Client: The target is limonene-1,2-epoxide hydrolase from Pseudomonadota, with this sequence: MSLIEAFNANDLDAITDHFTDTSVYHNIPMEAVTGAAAIREALNGFLGMSTAIDWVLVHIAEGEDGAVLTERVDRFEINGKWLELPVMGTFEVSGGKIQAWRDYFDLNQFQSQLA

The starting binder is an antibody Fv with these heavy and light chains: VH: QVQLVQSGAEVKKTGSSVKVSCKASGYSLLSSRIHWVRQAPGQALEWMGHFFFRKGEAKYNDKFKGRVTLTVDRSMSTAYMELSSLRSEDTAMYYCKTEHDGIDYWGQGTMVTVSS VL: DIVMTQSPDSLAVSLGERATINCKSSQSLLNKFIGLDVLTWYQQKPGQPPKLLIYWASIRASGVPDRFSGSGSGTDFTLTISSLQAEDVAVYYCQNEKNPPLTFGQGTKVEIK

This is the structural model for those sequences.
Amino acid sequence: MSLIEAFNANDLDAITDHFTDTSVYHNIPMEAVTGAAAIREALNGFLGMSTAIDWVLVHIAEGEDGAVLTERVDRFEINGKWLELPVMGTFEVSGGKIQAWRDYFDLNQFQSQLA
Amino acid sequence: QVQLVQSGAEVKKTGSSVKVSCKASGYSLLSSRIHWVRQAPGQALEWMGHFFFRKGEAKYNDKFKGRVTLTVDRSMSTAYMELSSLRSEDTAMYYCKTEHDGIDYWGQGTMVTVSS
Amino acid sequence: DIVMTQSPDSLAVSLGERATINCKSSQSLLNKFIGLDVLTWYQQKPGQPPKLLIYWASIRASGVPDRFSGSGSGTDFTLTISSLQAEDVAVYYCQNEKNPPLTFGQGTKVEIK
């Protein structure tokens, strides 16, 4: 199950299976989170608030060094309201696991929709 | 208009079960989450659990040790909360709640009285 | 479980004066994925369901008067009523909405002095 499919299924176990104890997940406007256990804890709170997740892949490319670059529109429903966030994400993959994941987006655009 | 209408008051004996209904109108249940909250007379609010309609899954407060079952009937647009093995301390007002379009909507409450 | 502790248990305030209610959580309510504190405030009058006042620690719900404000972060939060009105006599609850169980504080009763 791909990472996007796992998010869209709101499946915390499937999402967590993509990471190791040294993986770094970084929403760039915020603090980075290291390790599958810490990543799981942060996502558990988010998934508990989201009644639906619909992350849409717009473009995907692989760099010469094997990094995966994505352009997405991350849609999710919180408190009965659909939010929509354009995101650029970079994934560094090793051994079939994500070692680093960085998501770039406008924090104000995200947080203002929550109000 | 979003509206949650609950079933009427119940009087139950210890050891029995109660099933409270919460009928929703004015919005799609598929896009929502129904919470159940209770309040004993003169006491604080207590979260019992919630049901995610889209996922068809529930999360429970472990304090109730599996005595709570949350279900839905999609054809009737109705959520249910069943509390089994009733005790006198389960005497409380039981509320259902949902969030829609950034606003909280609460049912009117169902008083459940448990006596020996 | 995250334990929510409110202070004081009751508060008497003169009309037009400021009322301040504190809420402490046993764990940080900051969700690191969204960068916000997931703390909610409710008002409850006798015989009525609770009414949402503040969500995400500081965002006023639709239709809630400007005299209500929320502040704080991490484990320490405050609800402020800047100029108490007669209709604000109620019990106020904070709630953890970060992770289940979504626990409530014990409540703070606000009365007119």
């Amino acid at each position: 199950m791909s990472l996007i499919e796992a998010f869209n299924a709101n499946d915390l176990d499937a999402i967590t299976d993509h990471f190791t104890d040294t993986s770094v997940y970084h929403n760039i406007p915020m603090e980075a989170v290291t390790g599958a256990a810490a990543i799981r804890e942060a996502l558990n709170g988010f998934l508990g608030m989201s009644t639906a997740i619909d992350w849409v892949l717009v473009h995907i490319a692989e760099g010469e060094d094997g990094a995966v670059l994505t352009e997405r529109v991350d849609r999710f429903e919180i408190n009965g309201k659909w939010l929509e966030l354009p995101v650029m994400g970079t994934f560094e993959v090793s051994g079939g696991k994500i070692q680093a994941w960085r998501d770039y987006f406008d924090l104000n655009q995200f947080q203002s929709q929550l109000a | 208009q979003v509206q949650l209408v609950q079933s009427g008051a119940e009087v139950k004996k210890t050891g029995s079960s109660v099933k409270v209904s919460c009928k929703a109108s004015g919005y799609s249940l598929l896009s929502s989450r129904i919470h159940w909250v209770r309040q004993a007379p003169g006491q604080a609010l207590e979260w019992m659990g919630h049901f995610f309609f889209r996922k068809g899954e529930a999360k429970y407060n472990d304090k109730f040790k599996g005595r709570v079952t949350l279900t839905v009937d999609r054809s009737m647009s109705t959520a249910y909360m069943e509390l089994s093995s009733l005790r006198s301390e389960d005497t409380a007002m039981y509320y259902c709640k949902t969030e829609h379009d950034g606003i909280d909507y609460w049912g009117q409450g169902t008083m459940v009285t448990v006596s020996s | 479980d995250i334990v929510m502790t409110q202070s004081p248990d009751s508060l008497a305030v003169s009309l037009g004066e400021r009322a301040t209610i504190n809420c402490k959580s046993s764990q940080s309510l900051l969700n690191k994925f969204i960068g916000l504190d997931v703390l909610t405030w409710y008002q409850q009058k006798p015989g009525q369901p609770p009414k949402l006042l503040i969500y995400w620690a500081s965002i006023r719900a639709s239709g809630v008067p400007d005299r209500f404000s929320g502040s704080g972060s991490g484990t320490d939060f405050t609800l402020t009523i800047s100029s108490l009105q007669a209709e604000d006599v109620a019990v106020y609850y904070c709630q953890n909405e970060k992770n289940p169980p979504l626990t409530f504080g014990q409540g703070t009763k606000v009365e007119i002095k």

What does the site look like?

Consultant: It includes a helical stretch of the target from Glu41 to Met49, helical residues Leu107, Phe110, Gln111 and Leu114, and strands and loops around Tyr25, Thr51 and Asn79. Numbering is sequential along each chain, without an antibody numbering scheme. Every structure, gain, loss and tie here is computed rather than measured. The starting antibody, our first baseline, has no reliably predicted position on the target.

Client: What is the net effect on binding of heavy Glu99Gln with light Val38Ile?

Consultant: A predicted net loss. One change removes a negative charge from CDR-H3, and the other slightly enlarges a nonpolar side chain in CDR-L1. The antibody's placement is uncertain before and after, so contacts cannot explain the result. Neither change is kept.

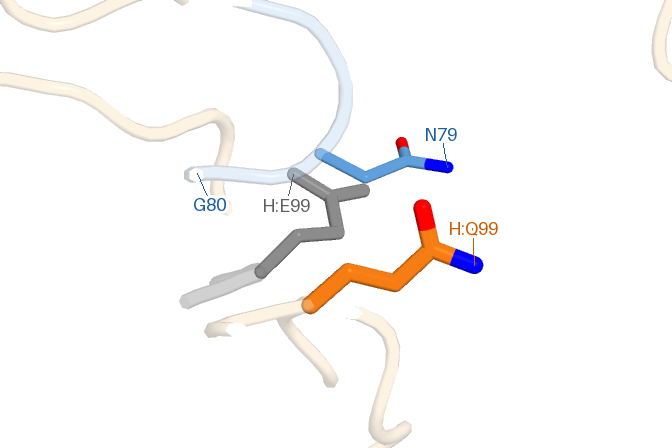
Heavy Glu99Gln is shown with target Asn79 and Gly80, with the old side chain gray, the new one orange and target residues blue. Each close-up shows one of several predicted models, with close polar atoms joined by dashes; only those that persist from model to model count as bonds in the text.

Client: Is heavy Asp101Ser bad news for binding?

Consultant: Yes, the prediction is unfavorable. Serine replaces a CDR-H3 carboxylate with a small hydroxyl group, but there is still no trustworthy complex to interpret. Heavy Asp101 stays.

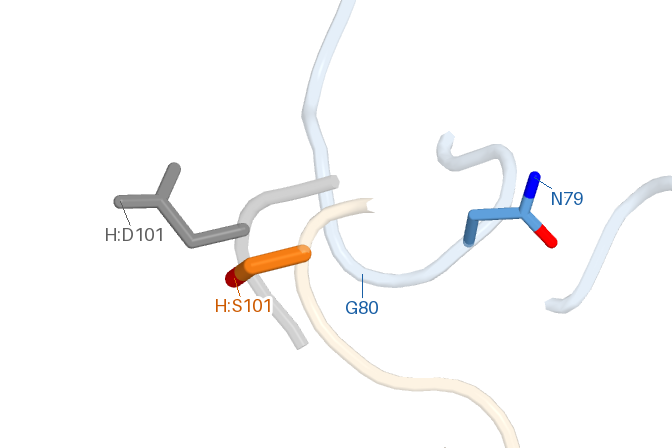
Heavy Asp101Ser is shown with target Asn79 and Gly80.

Client: Is binding gained or reduced with light Lys32Tyr?

Consultant: Gained, in the model, and the antibody now takes a well-defined position. This CDR-L1 tyrosine lies against target Tyr25, Asn27, Met30, Glu31, Val33 and Ala42, and hydrogen-bonds to the backbone of Asn27 and Glu31. A rigid ring with a polar tip probably suits this partly greasy, partly polar patch better than a flexible, charged lysine. This design becomes the baseline.

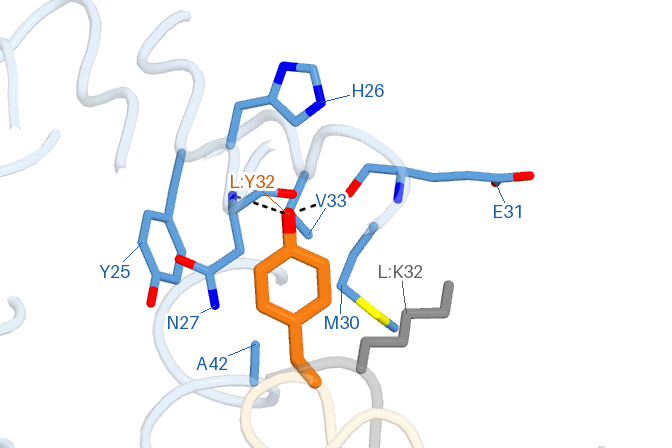
Light Lys32Tyr is shown with target Tyr25, Asn27, Met30, Glu31, Val33 and Ala42.

Client: Is light Asn99Gly harmful or helpful?

Consultant: Neither, apparently, as predicted binding is about the same. The CDR-L3 asparagine hydrogen-bonds to target Glu41 and Asn44, whereas glycine makes no lasting contact. Meanwhile, light Phe33 trades target Tyr25 and Leu43 for Phe76 and Phe110, and light Val38 leaves target Met49. The lost hydrogen bonds may be worth little, or the repacking may compensate. The baseline stands.

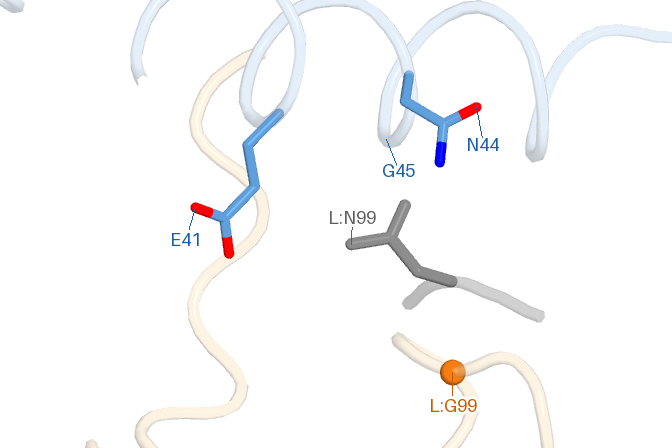
Light Asn99Gly is shown with target Glu41, Asn44 and Gly45.

Client: Is the heavy Ser31Lys design a poorer binder than the baseline?

Consultant: No, it is predicted to be roughly equivalent. The CDR-H1 serine only grazes target Thr51 and Glu77, and lysine grazes just Thr51. No salt bridge to Glu77 appears, so the added charge seems to go unused. Serine is retained.

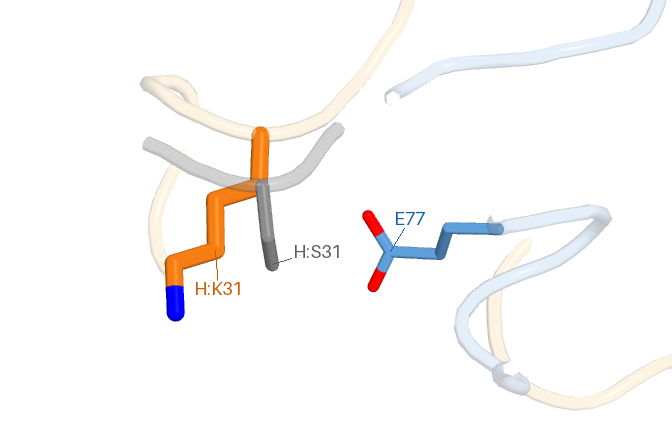
Heavy Ser31Lys is shown with target Glu77.

Client: What is the effect of light Tyr32Glu on binding?

Consultant: Negative, by prediction. Without the tyrosine's packing and its hydrogen bonds to the target backbone, the antibody's placement becomes uncertain again. Both lysine and glutamate fare worse here, which suggests a need for the ring and its hydroxyl rather than either charge. Light Tyr32 stays.

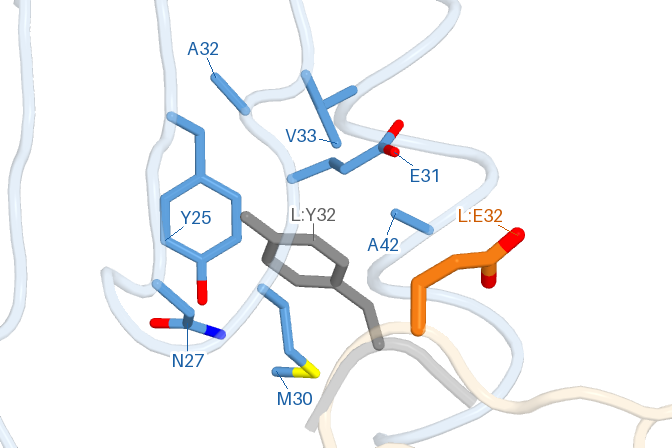
Light Tyr32Glu is shown with target Tyr25, Asn27, Met30, Glu31, Val33 and Ala42.

Client: What is the net effect of adding heavy His100Tyr and heavy Gly102Asn to the baseline?

Consultant: A net gain in computed binding. In CDR-H3, the histidine only brushes target Asn79 and Gly80, and the glycine hardly reaches Asn79. Now Tyr100 rests on Gly80, while Asn102 hydrogen-bonds to Asn79 and the backbone of target Leu114. Heavy Ser31 also gains a hydrogen bond to target Glu77.

A target glycine leaves its backbone accessible to a flat ring, and an amide can both donate and accept hydrogen bonds. Either change could therefore help, but their contributions cannot be separated. Both enter the baseline.

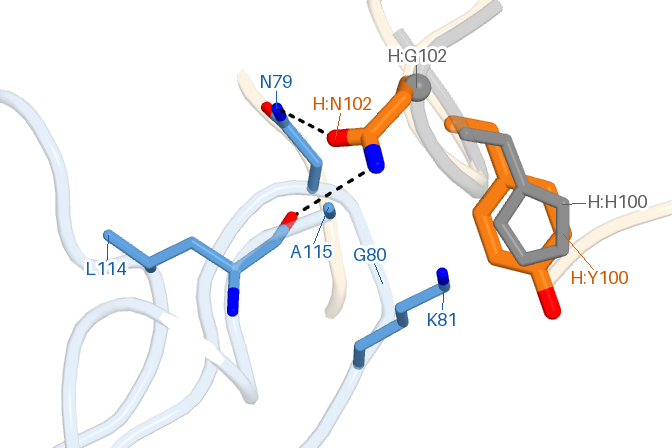
Heavy His100Tyr and Gly102Asn are shown with target Asn79, Gly80, Lys81, Leu114 and Ala115.

Client: Is heavy Glu99Thr bad news?

Consultant: No, it is good news for predicted binding. Glutamate scarcely meets target Asn79, while threonine packs against it. The short, branched side chain probably fits better beside that loop. Charge removal may not be the whole story, since the glutamine design fares worse, although that one has a second change and no settled placement. Threonine is carried forward.

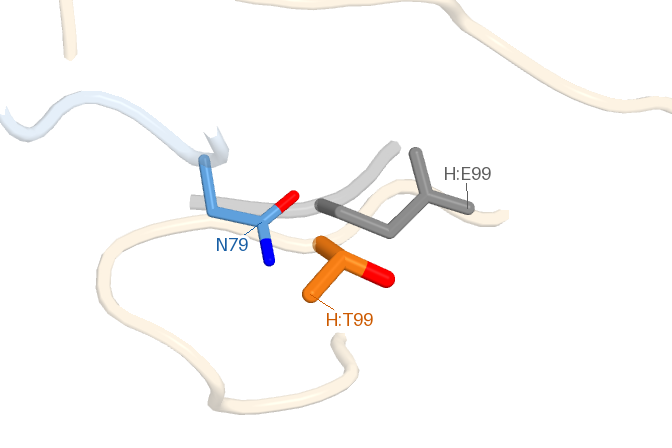
Heavy Glu99Thr is shown with target Asn79.

Client: Do light Asn31Asp and light Phe33Met together increase or reduce binding?

Consultant: They increase it, according to the model. In CDR-L1, Asn31 hydrogen-bonds to the backbone of target Gly45 and touches Met49, whereas Asp31 bonds to the backbone of target Phe46 and packs against that residue. Light Met33 keeps the phenylalanine's contacts with target Leu43 and Phe46, gives up Tyr25 and Ala42, and reaches Phe76. Its flexible chain may follow this hydrophobic surface more easily than a ring.

Elsewhere, heavy Arg33 shifts a hydrogen bond from the target backbone at Leu47 to Met49, light Ile34 meets target Phe46, and light Tyr55 bonds to the backbone of target Leu114. Heavy Arg54 and Asn102 lose their contacts with target Ala52 and Asn79, respectively. The credit belongs to the pair, and both changes are kept.

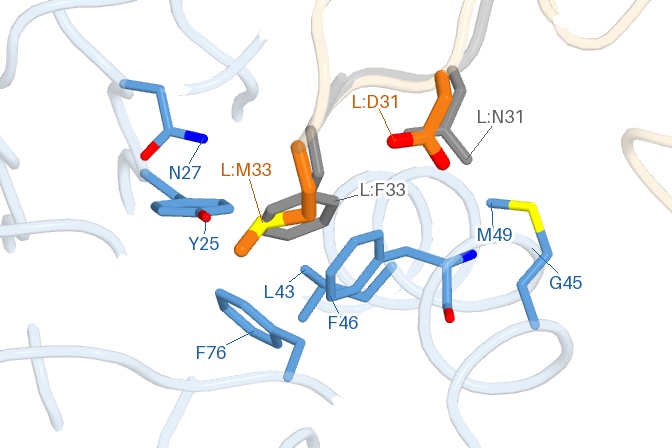
Light Asn31Asp and Phe33Met are shown with target Tyr25, Leu43, Gly45, Phe46, Met49 and Phe76.

Client: Does light Asn99Tyr help or harm?

Consultant: Neither, as far as the predictions show. Tyrosine exchanges the hydrogen bond to target Asn44 for one to Glu41 and leans on Gly45. With glycine also making little difference, this position appears tolerant of very different sizes. The baseline keeps asparagine.

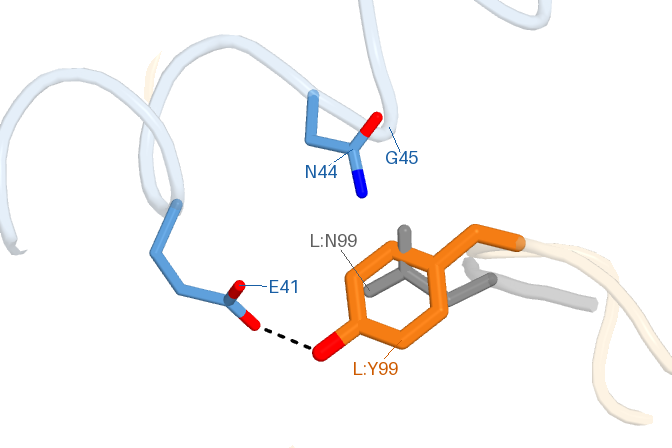
Light Asn99Tyr is shown with target Glu41, Asn44 and Gly45.

Client: Is the design with heavy Lys55Arg and light Asp31Asn a poorer binder than the baseline?

Consultant: Yes, it is predicted to be poorer. In CDR-H2, arginine preserves the lysine's contacts with target Asn10 and adds a hydrogen bond to the backbone of Ala9. Light Asn31, however, moves from target Phe46 back to Gly45, and light Met33 exchanges target Leu43 and Phe76 for Tyr25. Heavy Arg33 loses its bond to target Met49, although heavy Arg54 and Asn102 recover their earlier contacts.

Disturbed CDR-L1 packing is a plausible cause, but the arginine cannot be cleared of blame. Neither change is adopted.

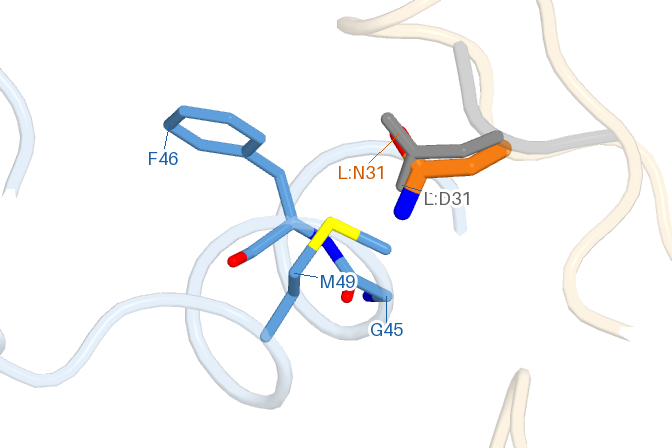
Light Asp31Asn is shown with target Gly45, Phe46 and Met49.

Client: What is the effect of light Asp31Gln?

Consultant: Negative, in the calculation. Glutamine still touches target Phe46 but lacks the hydrogen bond to its backbone. Light Met33 again leaves target Phe76 for Tyr25, light Ile34 loses target Leu114, and light Asn99 loses its bond to target Asn44. Similar shifts with both amides suggest that aspartate's short, charged side chain helps position the loop. Aspartate remains.

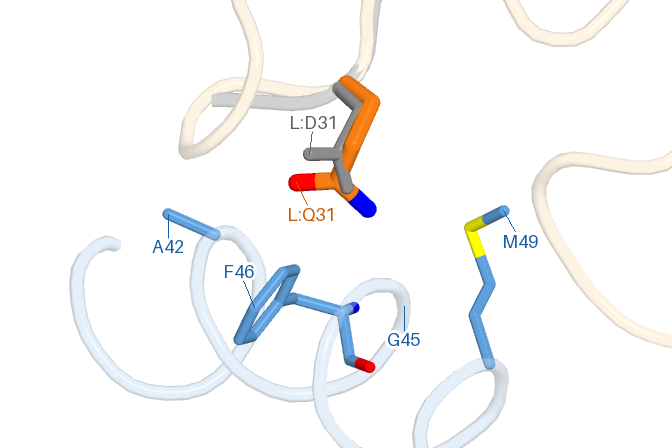
Light Asp31Gln is shown with target Ala42, Gly45, Phe46 and Met49.

Client: What is the net effect of light Ile34Pro?

Consultant: A net loss in modelled binding. Like isoleucine, proline packs against target Phe46, Phe110 and Leu114, and its backbone hydrogen-bonds to Gln111. The differences lie elsewhere. Light Asp31 shifts its packing from target Phe46 to Gly45, light Met33 trades target Leu43 for Phe105, and heavy Asn102 loses its bond to target Leu114, while heavy Arg54 gains target Ala52. Proline's restricted backbone may displace its neighbors. It is not kept.

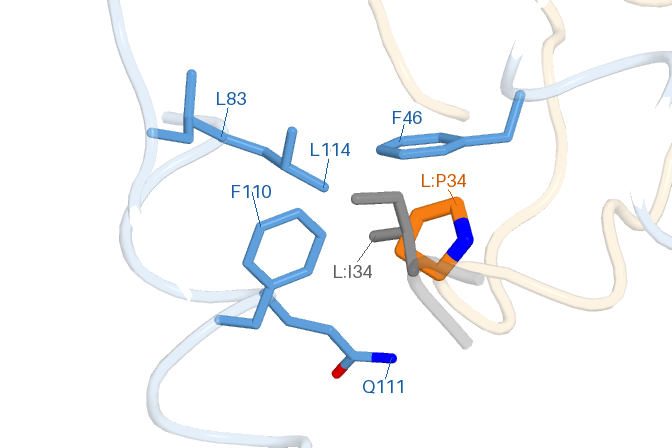
Light Ile34Pro is shown with target Phe46, Phe110, Gln111 and Leu114.

Client: Is heavy Ser32Thr bad news for the binder?

Consultant: No, predicted binding improves. The CDR-H1 serine skims target Thr51, and threonine skims both Thr51 and Gly80. Such faint contacts do not really explain the gain. Threonine joins the baseline.

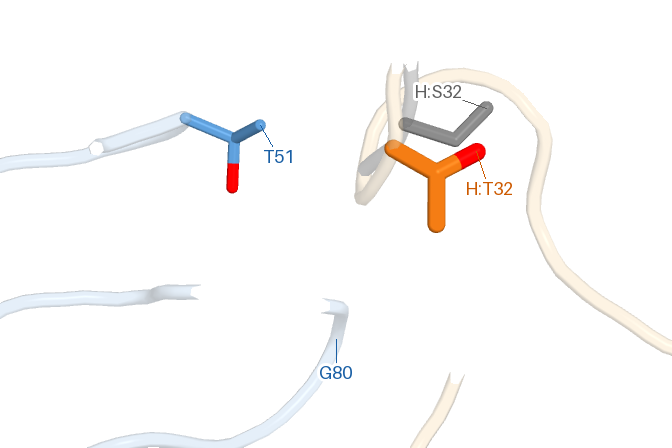
Heavy Ser32Thr is shown with target Thr51 and Gly80.

Client: Is binding gained or reduced with heavy Arg33Ile and Phe52Leu plus light Ile34Ala and Gly35Asn?

Consultant: Gained, the predictions say. In CDR-H1, Arg33 hydrogen-bonds to the backbone of target Gly48, Met49 and Ser50 and lies against Met49. Isoleucine instead sits on target Thr51, which Leu52 in CDR-H2 also contacts, as the phenylalanine does.

In CDR-L1, the smaller Ala34 keeps target Phe46 but gives up Phe110 and Leu114, while Asn35 adds packing against target Met30 and Leu107 that glycine lacks. Both light residues still hydrogen-bond through their backbones to target Gln111.

Heavy Arg54, Asp101 and Asn102 gain contacts with target Ala52, Lys81 and Asn79, respectively. Heavy Ser31 loses its bond to target Glu77, and light Tyr55 and Ile59 let go of target Leu114. A better overall fit may outweigh these losses, but no single change can be credited. All four are kept.

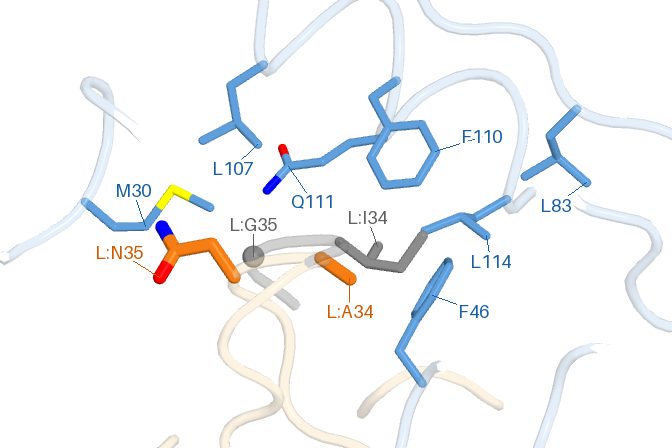
Light Ile34Ala and Gly35Asn are shown with target Met30, Phe46, Leu107, Phe110, Gln111 and Leu114.

Client: Which design is best overall?

Consultant: That last one, which has a confidently modelled interface and is predicted to bind far better than the start. It carries heavy Ser32Thr, Arg33Ile, Phe52Leu, Glu99Thr, His100Tyr and Gly102Asn, and light Asn31Asp, Lys32Tyr, Phe33Met, Ile34Ala and Gly35Asn.

Its sequence is: VH: QVQLVQSGAEVKKTGSSVKVSCKASGYSLLSTIIHWVRQAPGQALEWMGHFLFRKGEAKYNDKFKGRVTLTVDRSMSTAYMELSSLRSEDTAMYYCKTTYDNIDYWGQGTMVTVSS VL: DIVMTQSPDSLAVSLGERATINCKSSQSLLDYMANLDVLTWYQQKPGQPPKLLIYWASIRASGVPDRFSGSGSGTDFTLTISSLQAEDVAVYYCQNEKNPPLTFGQGTKVEIK

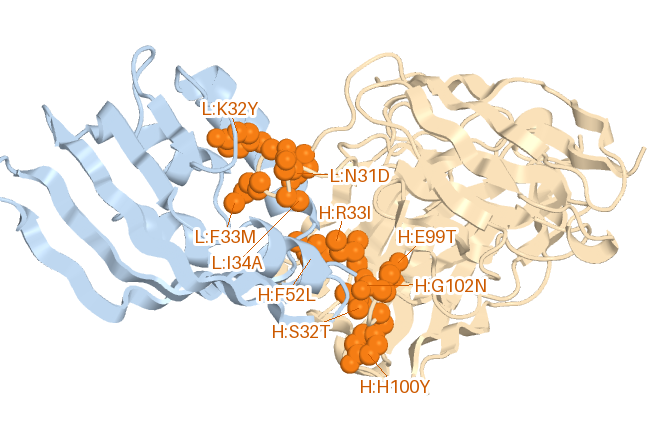
The whole final complex is shown with the target pale blue, the binder pale orange and side chains that differ from the start as orange spheres.

Client: What does this target want from a binder?

Consultant: The predictions favor an anchor in CDR-L1, most clearly light Tyr32, which combines aromatic packing around target Tyr25 with hydrogen bonds to the target backbone. Beside it, they favor a short, acidic light Asp31 at target Phe46. Flexible, nonpolar light Met33, small Ala34 and polar Asn35 complete the loop, though their support comes from combined changes.

On the heavy chain, they favor compact Thr99 and the aromatic and amide pairing of Tyr100 and Asn102 against target Asn79 and Gly80. In the best design, aliphatic heavy Ile33 and Leu52 meet target Thr51, and heavy Arg54 forms a salt bridge with target Glu77.

The changes at light 99 and heavy 31 offer no predicted advantage. The predictions argue against a charged residue at light 32, an amide in place of light Asp31, and proline at light 34.